The target is Translation elongation factor EFTu-like domain-containing protein.

Target sequence: MEEVSPAEEGKLIGKVTHYFSNIGVAVIELSDTLKVGDTIRIVGGETDFNQVVESMEVEHQKVKEAKSGDSVGLKVSQKVRDGYKAYKL

Starting binder sequence: SKKKLIKEMYKLLKEDPEAFVKNFEKLSEKLLKMLNNDDDDDDDDDDDNVDYYYFQLFQYKLIYKKIKKKLQQ

All structures and binding changes described here are computational predictions, not experimental observations.

The first variant, D51→N/Q56→N/K66→N in the binder's third helix, is predicted to bind more weakly than the starting design. Neither has a reliable placement on the target, so contacts cannot explain the difference. The start remains the running best.

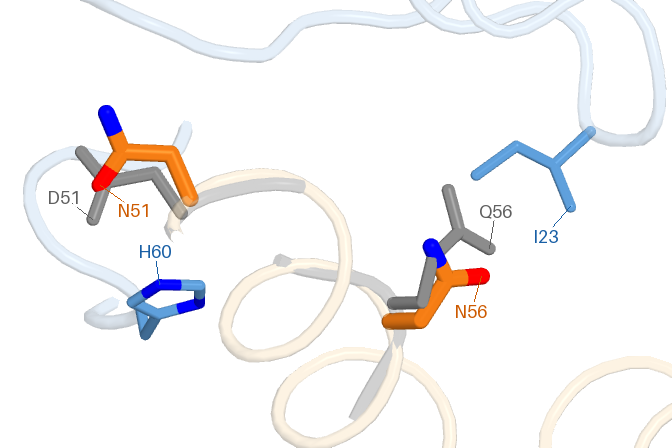
D51→N/Q56→N near target I23 and H60, with the old binder laid onto the new pose, old side chains in gray, new ones in orange and target residues in blue. Dashes in these pictures mark polar contacts in a single prediction; the discussion ignores those that don't recur across predictions.

F58→K/Q59→F, in the same helix, is predicted to impair binding. It adds a positive charge and moves an aromatic ring one position along, but yields no trustworthy pose to interpret.

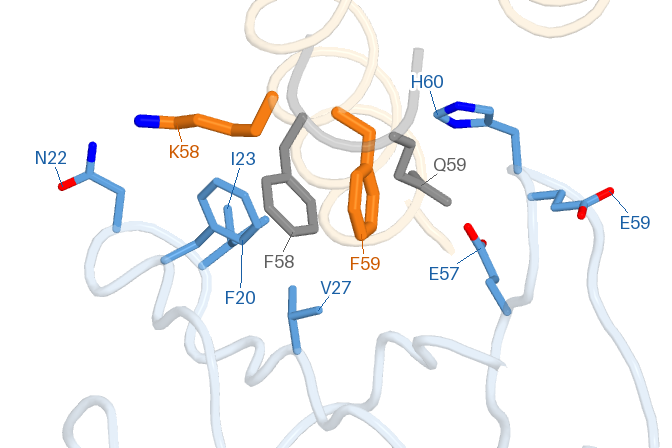
F58→K/Q59→F with target residues including F20, V27, E57 and H60.

With D51→A/Q56→I/F58→S, the modelled interaction gets weaker. Helix 3 gives up a carboxylate, an amide and a ring; with the placement still uncertain, the cause is unclear.

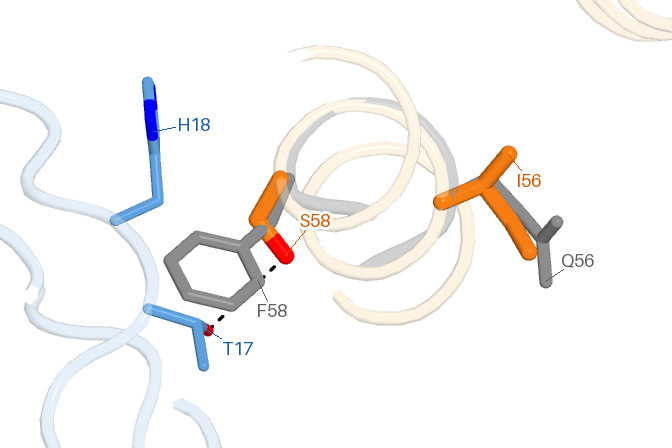
Q56→I/F58→S near target T17 and H18, with the old binder overlaid on the new pose.

N49→D/Y52→T/Y60→F is predicted to bind more tightly and becomes the running best. A defined pose emerges. Binder D49, in the loop before helix 3, hydrogen-bonds to target N22 and rests against target I23. In the helix, T52 only grazes that isoleucine, while F60 lies against target H60 and hydrogen-bonds to it through its own backbone. Any of the three mutations could be responsible.

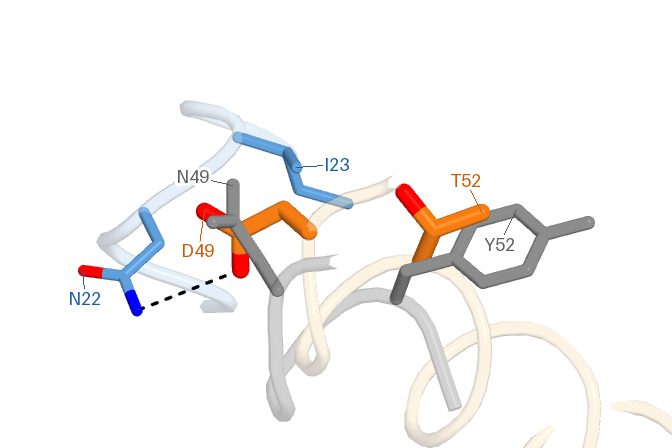
N49→D/Y52→T beside target N22 and I23.

Q59→N is predicted to impair binding. Binder Q59 lies against target E57 and H60 and hydrogen-bonds to the backbone of target E59 and H60. Asparagine keeps the amide but is one methylene shorter, so it may fail to reach that loop. The pose becomes uncertain, and glutamine stays.

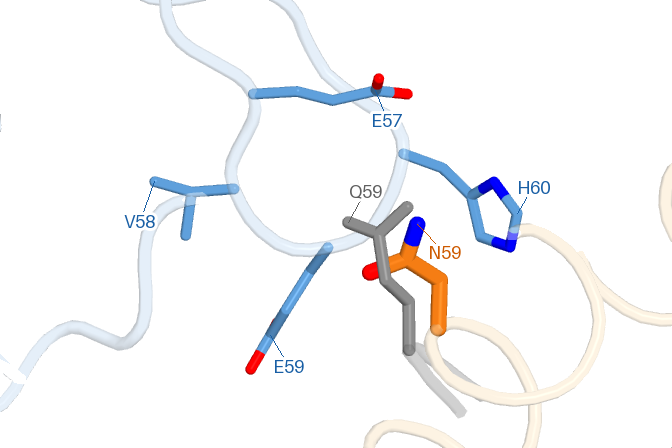
Q59→N beside target E57, V58, E59 and H60.

For D49→M/D51→T/Q59→Y, the modelled interaction gets much weaker, and no reliable pose remains. In the running best, binder D51 nestles against target F20, N22 and I23 and hydrogen-bonds to the backbone of target S21 and N22, a natural role for a carboxylate facing backbone NH groups. All three replaced residues make hydrogen bonds to the target, so the loss cannot be assigned to one.

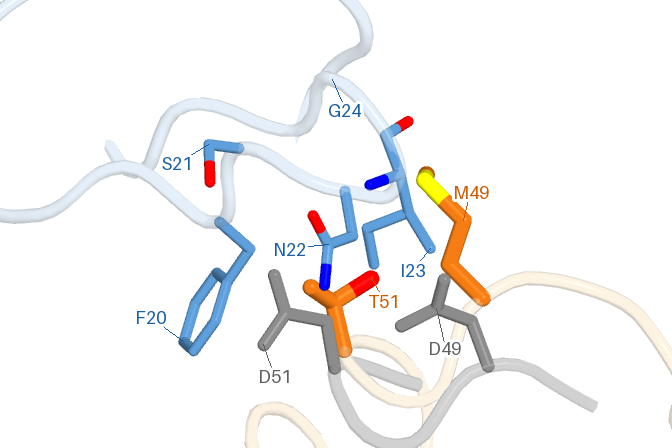
D49→M/D51→T along target F20 to G24, with the variant laid onto the earlier pose.

Y54→W/F55→V, in helix 3, is predicted to bind much more weakly. Binder Y54 leans on target F20, and binder F55 covers a largely nonpolar strand surface at target F20, V25, V27 and G73, with E57 alongside. Valine may be too small to cover it, or tryptophan too bulky next door; the variant's pose is too uncertain to tell.

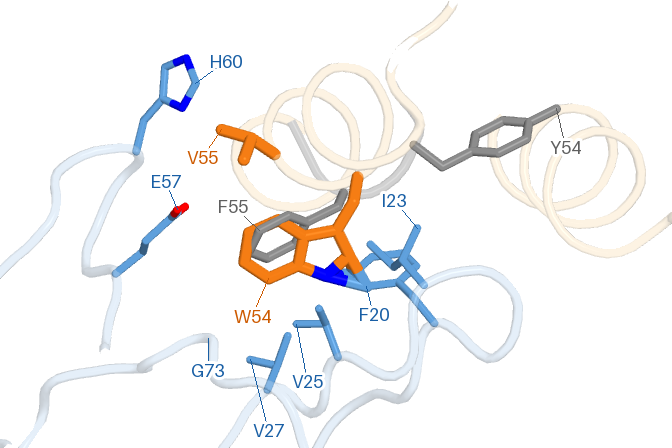
Y54→W/F55→V with target residues including F20, V25, V27 and G73.

Y10→H/D49→R/F60→S leaves predicted binding about the same. In binder helix 1, H10 touches target H60 as tyrosine does. Binder R49 loses the hydrogen bond to target N22 and only brushes that loop. Binder S60 hydrogen-bonds to target H60, while the ring packing at position 60 and the backbone bond from binder Q56 disappear. These positions seem tolerant, although opposing effects could cancel. The running best is unchanged.

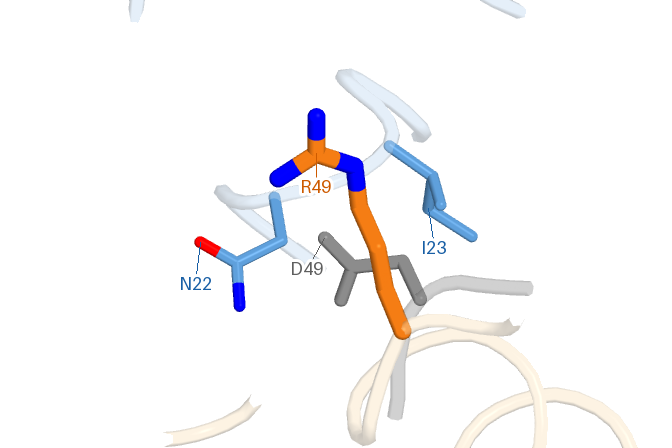
D49→R beside target N22 and I23.

D51→T/F58→D/Q59→R is predicted to impair binding severely, leaving no dependable placement. Binder F58 sits against target H18, F20 and V27, where a charged aspartate would probably be costly to bury. The other two mutations also replace side chains that hold the target's backbone, so the cause may be shared.

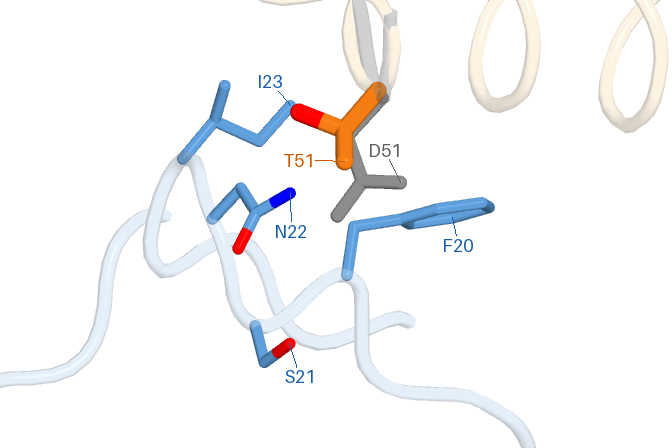
D51→T near target F20, S21, N22 and I23, with the variant overlaid on the earlier pose.

With F58→I/Q59→I, the modelled interaction gets far weaker and the pose is unresolved. Isoleucine offers neither the flat face that binder F58 presents to target H18 and F20 nor the amide with which binder Q59 holds the target's backbone. Either loss could matter.

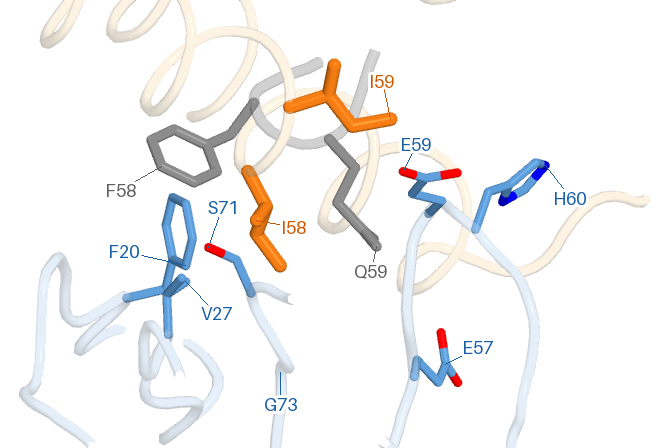
F58→I/Q59→I with target residues including F20, V27, E59 and H60.

F55→Y/Q56→F/Q59→I is predicted to improve binding, and all three mutations carry forward. Binder Y55 keeps the nonpolar contacts, touches target H60 and gains a hydrogen bond to target E57, a good partner for a hydroxyl. Binder I59 trades hydrogen bonds for packing against target V27, E59 and H60. Binder F56 retains its backbone bond to target H60, though binder F60 loses its own. Isoleucine is thus acceptable at 59 here, suggesting either that F58→I hurt the previous variant or that the accompanying mutations now compensate.

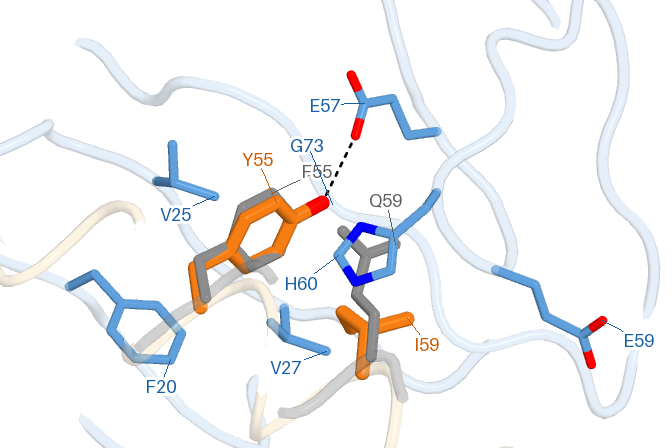
F55→Y/Q59→I with target residues including F20, V27, E57 and H60.

T52→M/Y55→H/F56→N is predicted to bind far more weakly, with no reliable pose. Binder T52 scarcely reaches target I23, whereas binder Y55 spans the strand surface and F56 meets target H60. The smaller, more polar histidine may cover that surface poorly, but its effect is not isolated.

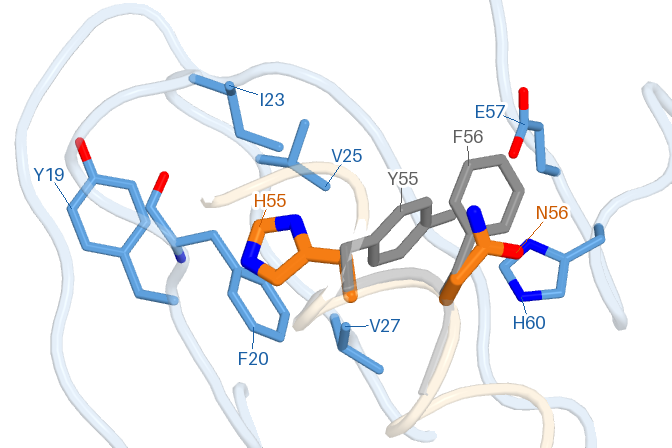
Y55→H/F56→N near target F20, V27, E57 and H60, with the variant laid onto the earlier pose.

For Y10→H/Y55→I/F60→T, the modelled interaction gets much weaker and the placement becomes doubtful. Binder Y10 and F60 both touch target H60, but similar changes there were tolerated earlier. Suspicion therefore falls on Y55→I, which removes both the ring and the hydroxyl that reaches target E57.

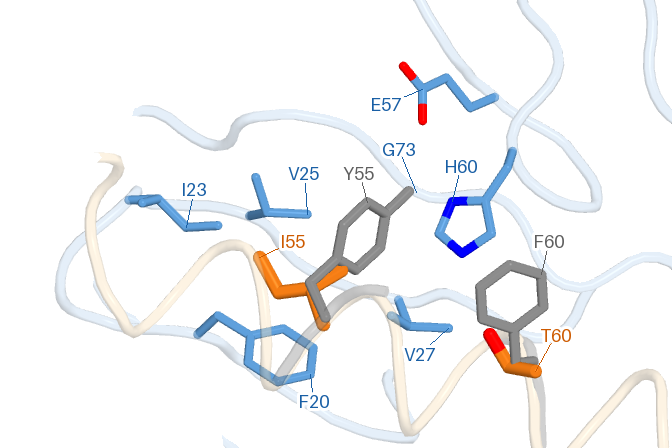
Y55→I/F60→T near target F20, V25, E57 and H60, with the variant overlaid on the earlier pose.

D48→V/F56→Q is predicted to bind more tightly and becomes the running best. Binder loop position 48 has no persistent target contact before or after, and the restored Q56 meets target H60 just as phenylalanine does, consistent with a bond made by the backbone. Elsewhere, binder Y10 gains a hydrogen bond to target H60, while Y55 loses touch with that histidine and I59 with target V27. These shifts do not clearly explain the gain.

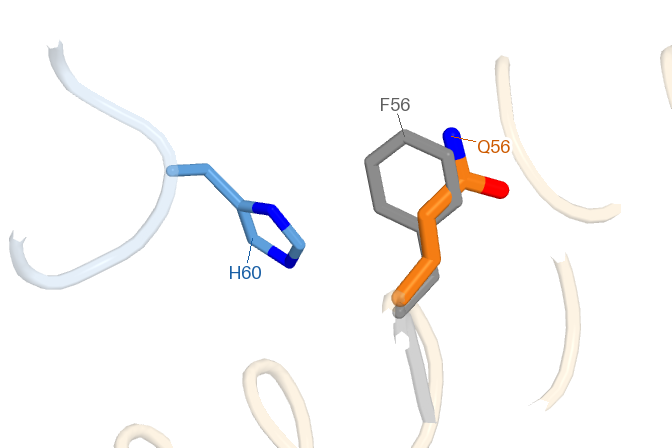
F56→Q beside target H60.

K14→E/Y55→F/I59→Q is predicted to impair binding greatly. Position 14, in binder helix 1, makes no lasting contact either way. Binder F55 still covers the strands but cannot hydrogen-bond to target E57. Binder Q59 bonds to that glutamate and to the backbone of target H60, and binder D49 bonds to target N22, while Q56 loses its packing on the histidine. The new hydrogen bonds apparently do not make up for what is lost.

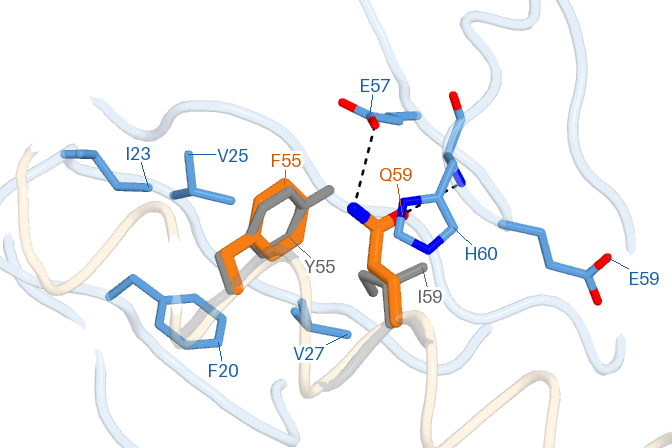
Y55→F/I59→Q with target residues including F20, E57, E59 and H60.

With Y10→F alone, the modelled interaction gets stronger, and the mutation is kept. The binder's ring stays against target H60 while its hydrogen bond to that residue disappears. One possible reason is that the bond does not repay the cost of stripping water from the hydroxyl.

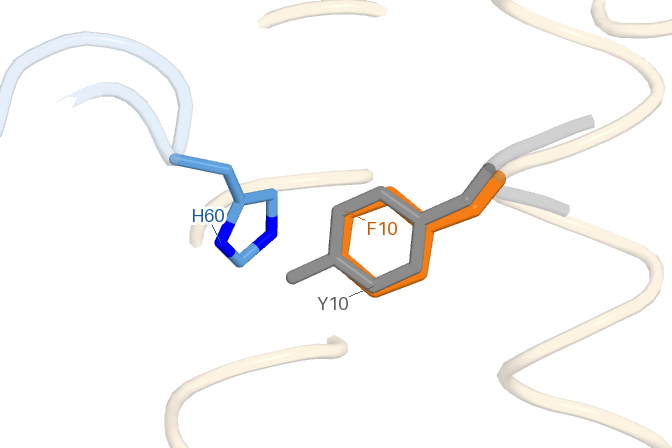
Y10→F beside target H60.

Y55→F alone is predicted to bind much more weakly, and the pose is no longer dependable. Only the hydroxyl is removed, which points to its hydrogen bond with target E57 as important. Phenylalanine does support a pose in earlier variants with binder Q59, so the hydroxyl may matter most when that second polar anchor is absent.

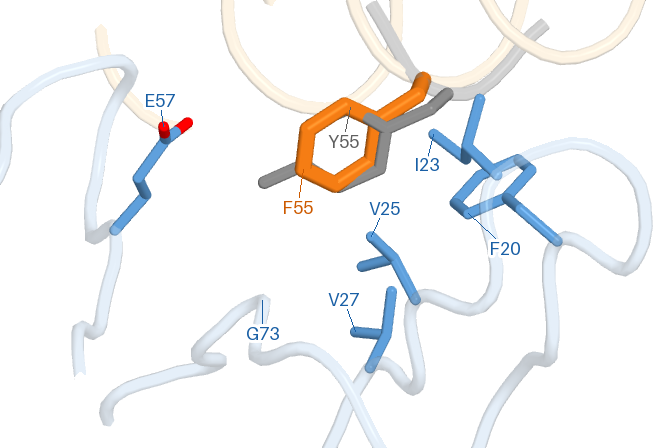
Y55→F with target residues including F20, V25, V27 and E57.

The overall best design carries Y10→F/D48→V/N49→D/Y52→T/F55→Y/Q59→I/Y60→F. It is predicted to bind far more tightly than the start, with a confidently modelled interface.

Final binder sequence: SKKKLIKEMFKLLKEDPEAFVKNFEKLSEKLLKMLNNDDDDDDDDDDVDVDTYYYQLFIFKLIYKKIKKKLQQ

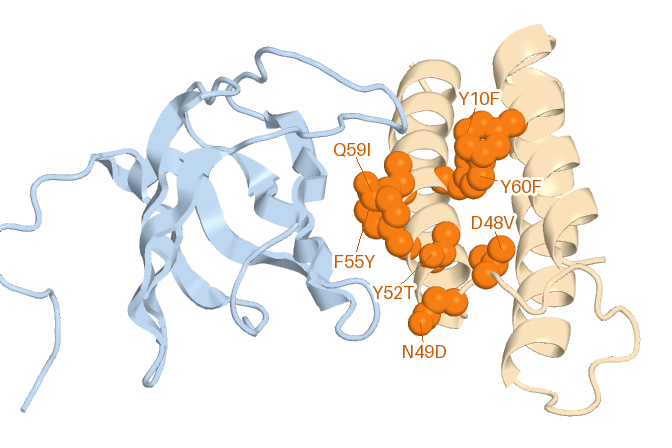
The whole final complex, with the target pale blue, the binder pale orange and side chains that differ from the start as orange spheres.

The predictions favor a helix that lays aromatic side chains across the target's strands around F20, V25 and V27. The clearest preference is tyrosine at binder position 55, whose ring covers this surface while its hydroxyl reaches target E57. Binder Y54 and F58 extend the aromatic face, and D51 holds the backbone of target S21 and N22, although these three are changed only in combination with other mutations.

Around target H60, the favored binder has phenylalanine rather than tyrosine at 10, and isoleucine at 59 alongside Y55. Binder positions 56 and 60 also meet the histidine but appear more tolerant, as does loop position 49 near target I23. Target E59 is met by packing from binder I63 and a salt bridge from binder K66. The predictions disfavor removing the hydroxyl at binder 55, shortening glutamine to asparagine at 59, and combinations that replace D51 or put smaller side chains at 55 or 58.